Tuning a minibinder against an enoyl-CoA hydratase/isomerase family protein

The starting design is a helical minibinder of 94 residues that rests mainly its first and fourth helices against an enoyl-CoA hydratase/isomerase family protein from Pseudomonadota. Nothing here is measured in a lab: structures and binding outcomes alike are computed.

Target sequence: MASGIIVERAGDIATVTLSNPGKLNALDRAMWEGLGATMRALSADETLRCVVLRGAGDGAFAAGADIAEFATERADIDQAARYGALIHDAMQSVARCRHPVIAMIKGACVGGGLEIAAMCDLRICGESSLHRRLQCLISHSGGGWRWLMRHR

Starting binder sequence: EDFVETYLKLMDAYGDKDNKKMKKTAKKLLKQIKKFYKKYEDKMNDEEKEALKDQIELAKELEDVKDDDAEEDTLMVMHQGQQVAEMWAELNHQ

The two are predicted to dock like this:
């Protein structure tokens, strides 16, 4: 099954689904581009009242970037810079969306996936101990790790 | 690289909920993460080193992964692996 960003609308609520079957919804290059474009388009849509962001299925929100493609898509300094800019752009598009963005988190949410969730306005998790640990990670990623430090 | 292959195996083990494979693969990936920190330590500024100290300490704590914590510990190791992969993509080309 192909990876992608799926957008569905019900009334004034848009749902954005991160889908990469078999890879715990890890984001490949096209998904980073698609997320950025999607969030900007939804931000400009004045008829929406909120945006829900989730992973396909019940196993993962997003397990970060698809590092399997780094050898080909980040193979030289120019490719690596462009890839990093795509990630940064996607993160900014979520953070700057004019509508409230709610992350619905089930399962794995690590790396760039955790950062996407952190850029949302609200986060809703399951009641499992795994999801409670995720809330702790979100809190500590701001104190211990900041992807923005690599963009200075 | 061996890092990417090990990371992908860990991801598969997590998806399959295979506790033994998760523990084995997570330990292997943690060793590779430690090698990364040692290899690139001198290319990191003081702020980057400070941010990584928490991850290095976490790696030490995860060396004793227990069966009933394997799923949660695997997520933490996968998180570290993602951060290492991003840092490498930036540092390897400087």
């Amino acid at each position: 099954m192909a990876s992608g960003i799926i957008v569905e609308r019900a009334g004034d609520i848009a749902t954005v689904t991160l889908s990469n079957p078999g890879k715990l919804n890890a984001l490949d290059r096209a998904m980073w581009e698609g997320l950025g474009a999607t969030m900007r388009a939804l931000s400009a849509d004045e008829t929406l009242r909120c945006v829900v962001l989730r992973g396909a299925g019940d196993g993962a929100f997003a397990a970060g970037a698809d590092i399997a493609e780094f050898a080909t898509e980040r193979a030289d300094i120019d490719q690596a810079a462009r890839y990093g800019a795509l990630i940064h752009d996607a993160m900014q598009s979520v953070a700057r969306c004019r509508h409230p963005v709610i992350a619905m988190i089930k399962g794995a949410c690590v790396g760039g996936g955790l950062e996407i969730a952190a850029m949302c306005d609200l986060r809703i998790c399951g009641e499992s101990s795994l999801h409670r640990r995720l809330q702790c990670l979100i809190s500590h990623s701001g104190g211990g790790w900041r992807w923005l430090m690599r963009h200075r | 690289e061996d890092f990417v292959e090990t990371y992908l195996k860990l991801m598969d083990a997590y998806g399959d909920k295979d506790n033994k494979k998760m523990k084995k693969t997570a330990k292997k990936l943690l060793k590779q993460i430690k090698k990364f920190y040692k290899k690139y330590e001198d290319k990191m500024n003081d702020e980057e080193k400070e941010a990584l100290k928490d991850q290095i300490e976490l790696a030490k704590e995860l060396e004793d992964v227990k069966d009933d914590d394997a799923e949660e510990d695997t997520l933490m190791v996968m998180h570290q692996g993602q951060q290492v992969a991003e840092m490498w993509a930036e540092l390897n080309h400087q």

Helix 4 supplies most of the interface. Near its beginning, binder E72 forms a salt bridge with target R133, and binder L75 lies against target A108, V110 and L130. In the middle, binder H79 hydrogen-bonds to the target backbone at G111, and binder Q82 does so at A63 and A65. Farther along, binder E86 pairs with target R74, and binder M87 meets target W145. From helix 1, binder Y7, L8, M11 and Y14 cover target K23, L24, I67, A68 and A108, while helix 3 reaches target W145, R150 and R152. Each trial changes binder residues in the best design so far, called the reference, beginning with this one.

Trial 1 makes A51->N + H93->I, and predicted binding is essentially unchanged. Binder position 51 only grazes the target with either side chain. Binder H93 hydrogen-bonds to the backbone of target R74 and rests against D76 and I77, whereas isoleucine finds no lasting partner. Those contacts seem dispensable, at least in this pairing. Neither change is kept.

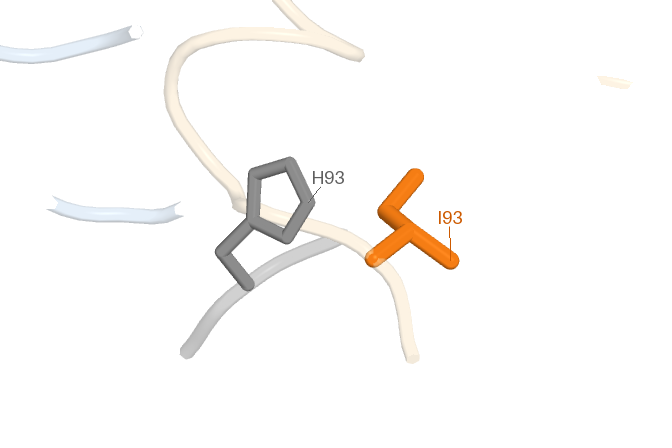
H93->I, with the old binder laid onto the new pose, the old side chain gray and the new one orange; target residues are blue in close-ups, but none is near enough here. Throughout, dashed lines are the polar contacts of just the one model drawn; a bond that most other predictions lack is treated as absent in the text.

Trial 2, E72->S + H79->I + E90->Y + H93->L, is strongly disfavored by the calculation and is dropped. The binder can no longer be placed reliably, so its new contacts are unknown. Serine cannot reproduce the salt bridge to target R133, and the hydrocarbon side chains replacing the histidines cannot hydrogen-bond to the backbone of target G111 or R74. Since position 93 tolerates a similar swap in trial 1, binder H79 is a plausible suspect, but no change is isolated.

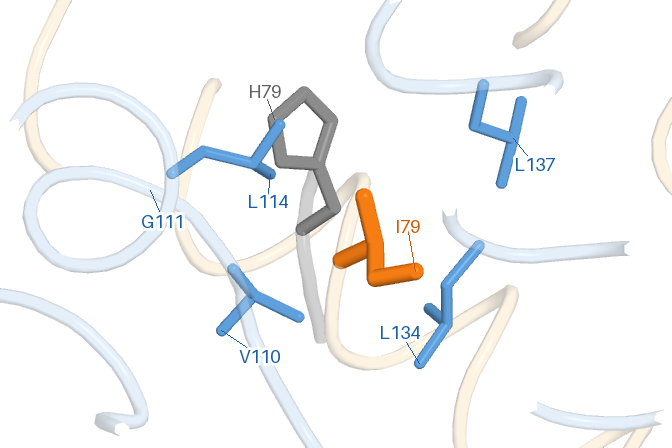
H79->I with target V110, G111, L114, L134 and L137.

With N45->E in trial 3, predicted affinity stays about level. This binder loop residue makes no stable contact with the target in either form, so the added charge appears to have no partner. Elsewhere, binder E72 gains contact with target S129 and a hydrogen bond to the backbone of target L130, without evident benefit. The reference stands.

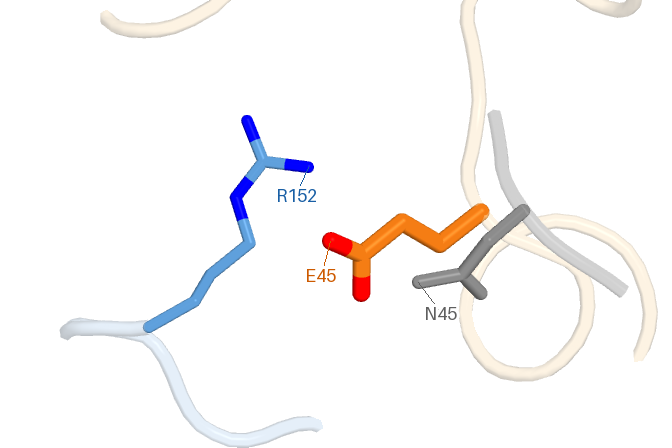
N45->E with target R152.

Trial 4 tries L8->F, which is expected neither to help nor to hurt appreciably. Binder L8 touches target A68, and the larger ring extends to target K23 and I67 as well. There seems to be room here, but covering more surface is not enough to improve the prediction. Leucine stays.

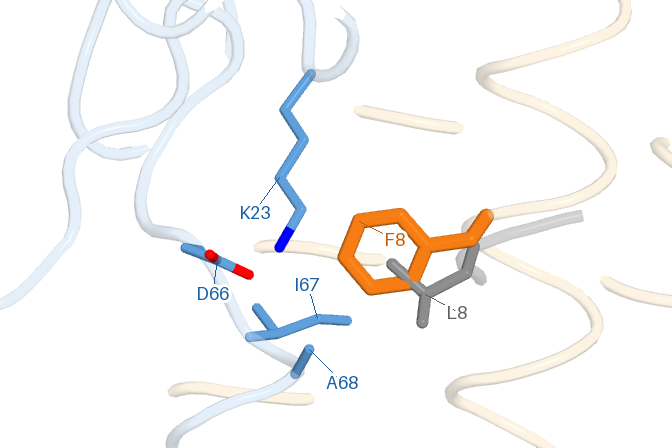
L8->F with target K23, D66, I67 and A68.

In trial 5, M11->I + E72->F leaves predicted binding much as it is. Isoleucine preserves the packing against target K23 and L24. Phenylalanine still lies along target L130 and R133 but gives up the salt bridge. Meanwhile, binder F3 and V4 reach target I67 and A68, and binder Y7 hydrogen-bonds to the backbone of target A63. Gains and losses may cancel, or each may matter little. The pair is not adopted.

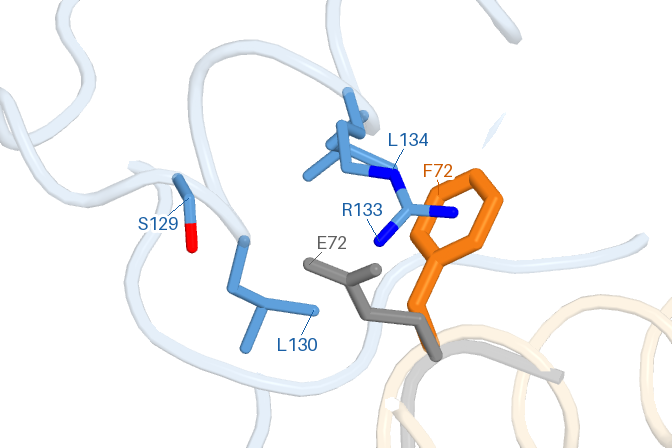
E72->F with target S129, L130, R133 and L134.

Trial 6 makes M11->D, and predicted affinity is lower. Where methionine sits snugly against target K23 and L24, aspartate scarcely reaches them, and the binder shifts its pose. One might expect an acid to suit a nearby lysine, but no salt bridge appears. Together with the isoleucine in trial 5, this suggests that the site wants nonpolar bulk against the leucine and the lysine's hydrocarbon stem. Methionine remains.

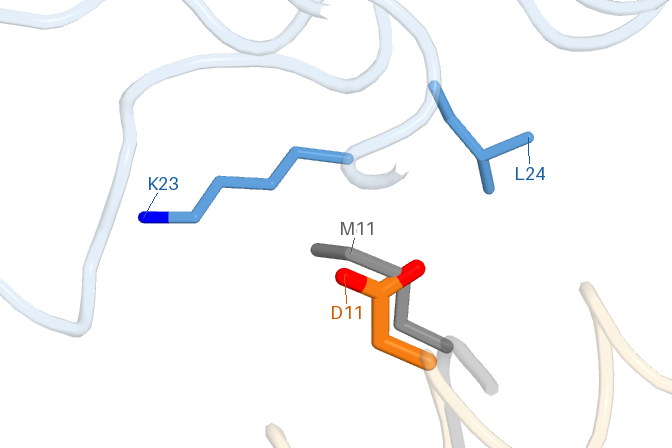
M11->D with target K23 and L24.

For trial 7, E48->Y + Q83->V, the calculation shows no clear preference. Binder position 48 loses its salt bridge to target R150, and position 83 loses its faint contact with target W145 and W147. Elsewhere, binder D54 meets target H140 and binder H93 meets target A75. Neither original side chain appears essential, and the starting design is still the reference.

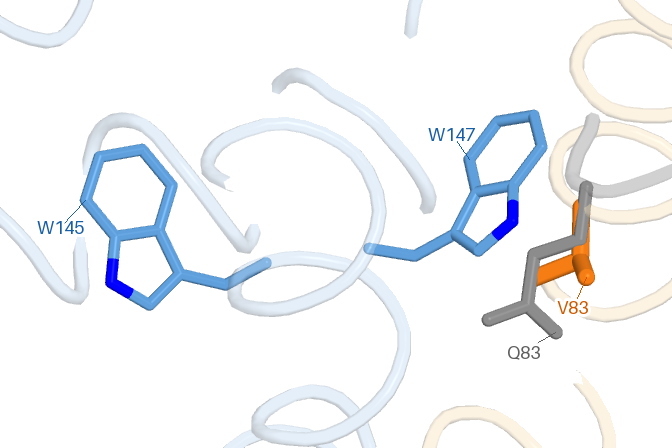
Q83->V with target W145 and W147.

Trial 8, D68->E, is predicted to stabilize the complex. The change keeps the charge and lengthens a binder loop side chain by one carbon, yet neither version holds on to the target. Binder A89, far along helix 4, gains packing against target F70, but the contacts offer no direct explanation. This design becomes the reference.

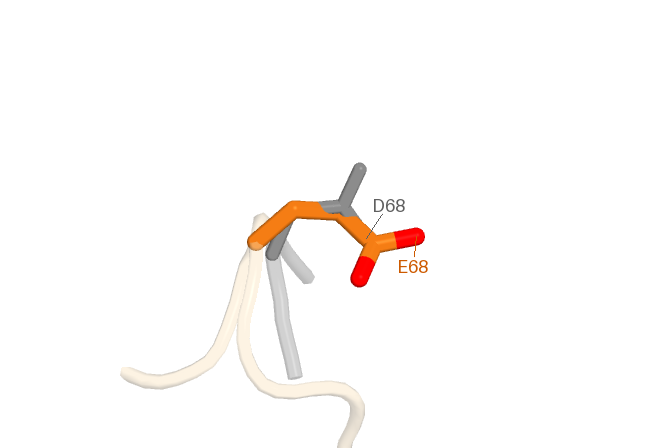
D68->E, with no target residue near enough to draw.

In trial 9, L75->I reduces predicted binding. In the current reference, binder L75 lies against target A108 and V110; isoleucine keeps A108 but trades V110 for L130. Binder Q83 also loses its packing with target W145, as does binder A89 with target F70. Isoleucine branches closer to the backbone than leucine, which may alter how helix 4 seats in this design. The reference keeps leucine.

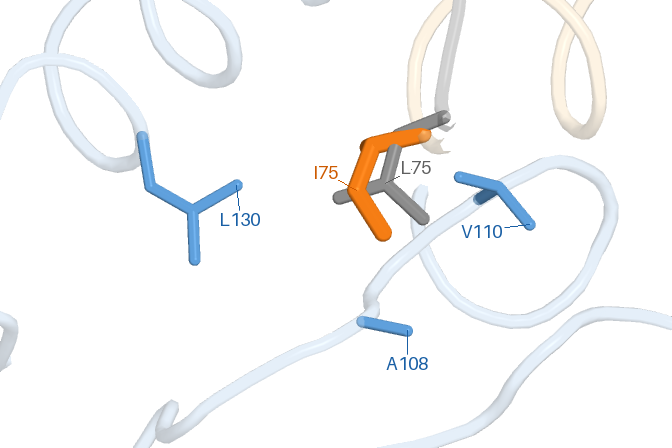
L75->I with target A108, V110 and L130.

Trial 10 combines Y7->W + Y14->I + Q82->M + E90->G, and predicted affinity is far lower. No trustworthy pose emerges, so only the old contacts can guide us. In the reference, binder Y7 touches target I67, binder Y14 touches target L24 and A108, and binder E90 pairs with target R74. Glycine removes that charge and tends to weaken helices, while methionine lacks the amide with which binder Q82 bonds to the backbone of target A63 and A65. Any of these changes could contribute, and all are discarded.

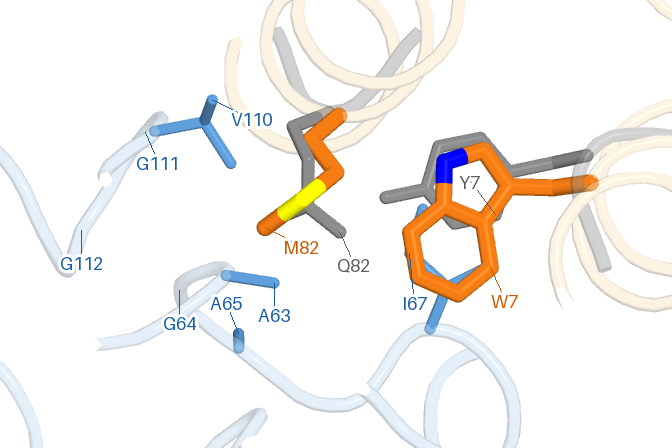
Q82->M + Y7->W with target A63, G64, A65, I67, V110, G111 and G112.

Trial 11, D73->Y + M76->E, is expected to hurt. Binder position 73 loses its marginal contact with target R133. Glutamate at binder position 76 forms a salt bridge to that arginine but gives up methionine's packing against target L137. The pose moves, breaking a hydrogen bond from binder E72 to target S129 and separating binder Q83 and A89 from target W145 and F70. A new salt bridge evidently does not guarantee a gain, and the reference stays.

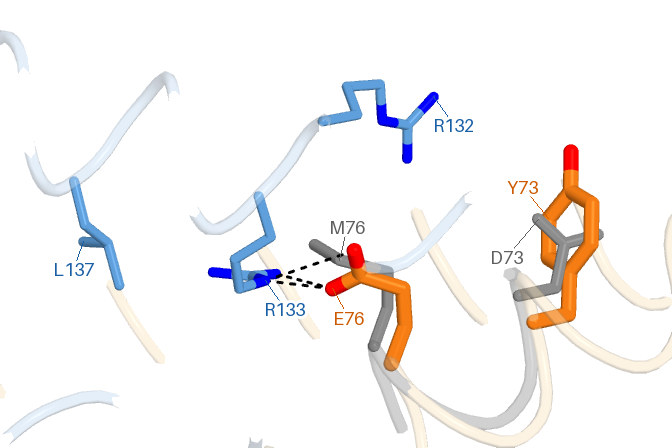
M76->E + D73->Y with target R132, R133 and L137.

Trial 12 combines T6->V + L8->Q + L75->I + M76->E, and predicted binding is improved. Binder position 6 stays off the interface. Binder Q8 leaves target A68 to lie against K23 and hydrogen-bond to the backbone of G22, a bond that leucine and phenylalanine side chains cannot make. Binder I75 again meets target A108 and L130, while binder E76 only brushes target R133 and L137. Binder F3, V4 and Y7 pick up the same contacts as in trial 5.

Better anchoring of helix 1 is a reasonable interpretation, although those shared contacts bring no net gain in trial 5 and no single change can take the credit. Notice that L75->I is disfavored alone and M76->E belongs to a disfavored pair: a setback in one setting does not rule a change out in another. All four enter the new reference.

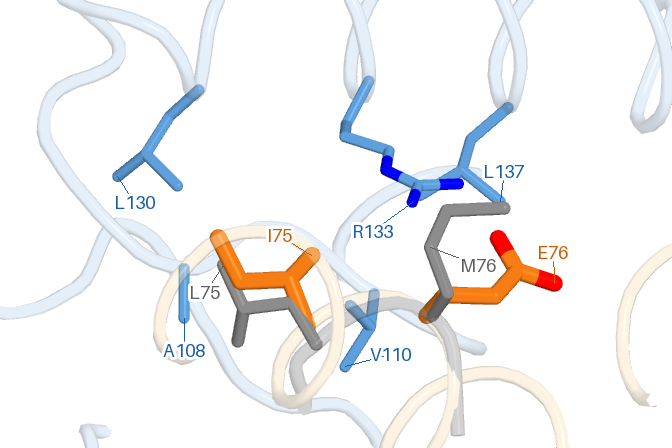
L75->I + M76->E with target A108, V110, L130, R133 and L137.

Trial 13 makes Y14->K + E72->F and is predicted to destabilize the complex. Binder Y14 now rests against target L24 and A108 and hydrogen-bonds to the A108 backbone; lysine retains only L24. Binder E72 lies against target S129 and R133, whereas phenylalanine merely skims target L130 and L134. Because E72->F is tolerated in trial 5, losing the tyrosine is the likelier cause, though the background differs. Both changes are left behind.

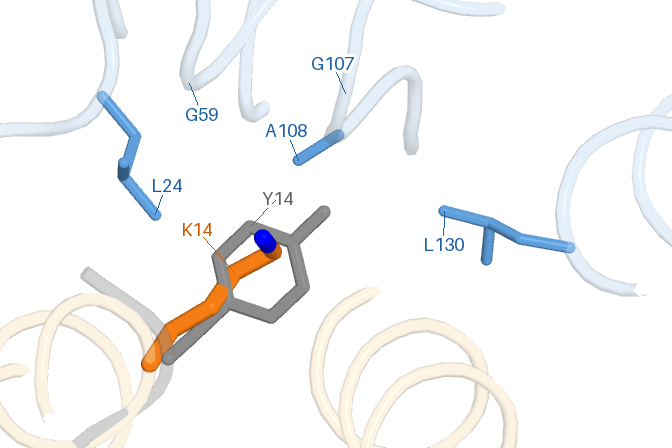
Y14->K with target L24, G59, G107, A108 and L130.

With Q83->E + M87->I in trial 14, predicted affinity is higher. Binder E83 keeps glutamine's packing against target W145 and adds a hydrogen bond to it, along with a salt bridge to target R146. Binder M87 has no lasting target contact in the reference, but isoleucine reaches W145. Binder L52 and E86 also close in on that tryptophan, and binder E48 pairs with target R152. An acid and a compact nonpolar side chain plausibly complement this patch of arginine and aromatic ring, though their shares cannot be separated. The pair is carried forward.

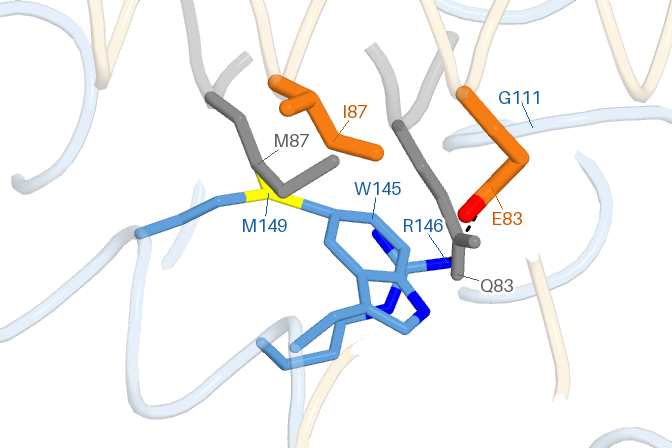
Q83->E + M87->I with target G111, W145, R146 and M149.

Trial 15, I33->V + I56->M, leaves predicted binding roughly unchanged. Neither binder position engages the target before or after. Even so, the pose shifts: binder Y7 loses its hydrogen bond to target A63, binder E48 its salt bridge to target R152, and binder L52 its contact with target W145. These interactions may therefore contribute only modestly. The changes are not kept.

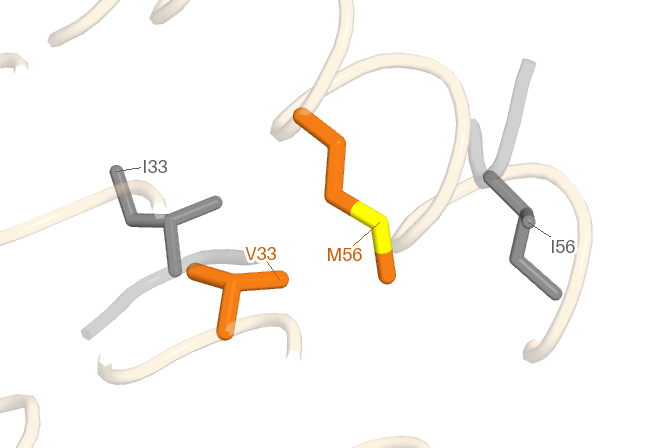
I33->V + I56->M, with the old binder laid onto the new pose and no target residue near enough to draw.

The best design overall comes from trial 14 and carries T6->V + L8->Q + D68->E + L75->I + M76->E + Q83->E + M87->I. The calculation favors it over the start by a wide margin and models its interface with confidence.

Final binder sequence: EDFVEVYQKLMDAYGDKDNKKMKKTAKKLLKQIKKFYKKYEDKMNDEEKEALKDQIELAKELEDVKDEDAEEDTIEVMHQGQEVAEIWAELNHQ

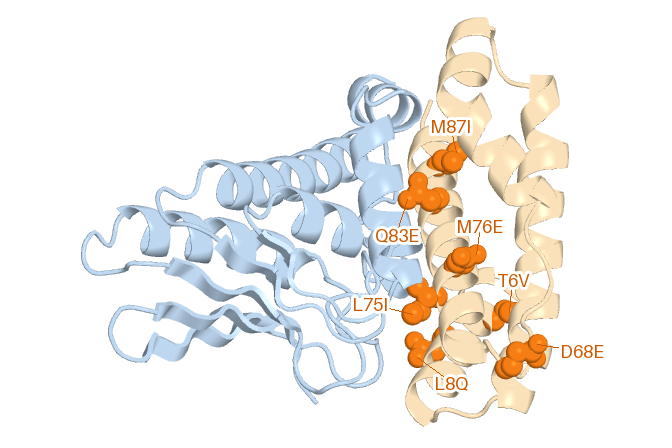
The whole final complex, with the target pale blue, the binder pale orange and the side chains that differ from the start as orange spheres.

For this target, the predictions favor hydrogen bonds to exposed loop backbone, surrounded by nonpolar packing. On helix 4, binder H79 and Q82 supply such bonds at target G111, A63 and A65. On helix 1, binder Y7, Q8 and Y14 supply them at target A63, G22 and A108, while binder position 11 suits a hydrophobic side chain against target K23 and L24. The favored design also surrounds target W145, using binder E83 and I87 together, and matches arginines with acids: binder E76 with target R133, E83 with target R146, and E86 and E90 with target R74.

The predictions argue against a short acid at binder position 11 and against combinations that strip the hydrogen-bonding groups from binder Y14, H79 or Q82. Extra aromatic bulk shows no computed benefit where it is tried, and choices at binder positions 75 and 76 are best judged together with the rest of the design.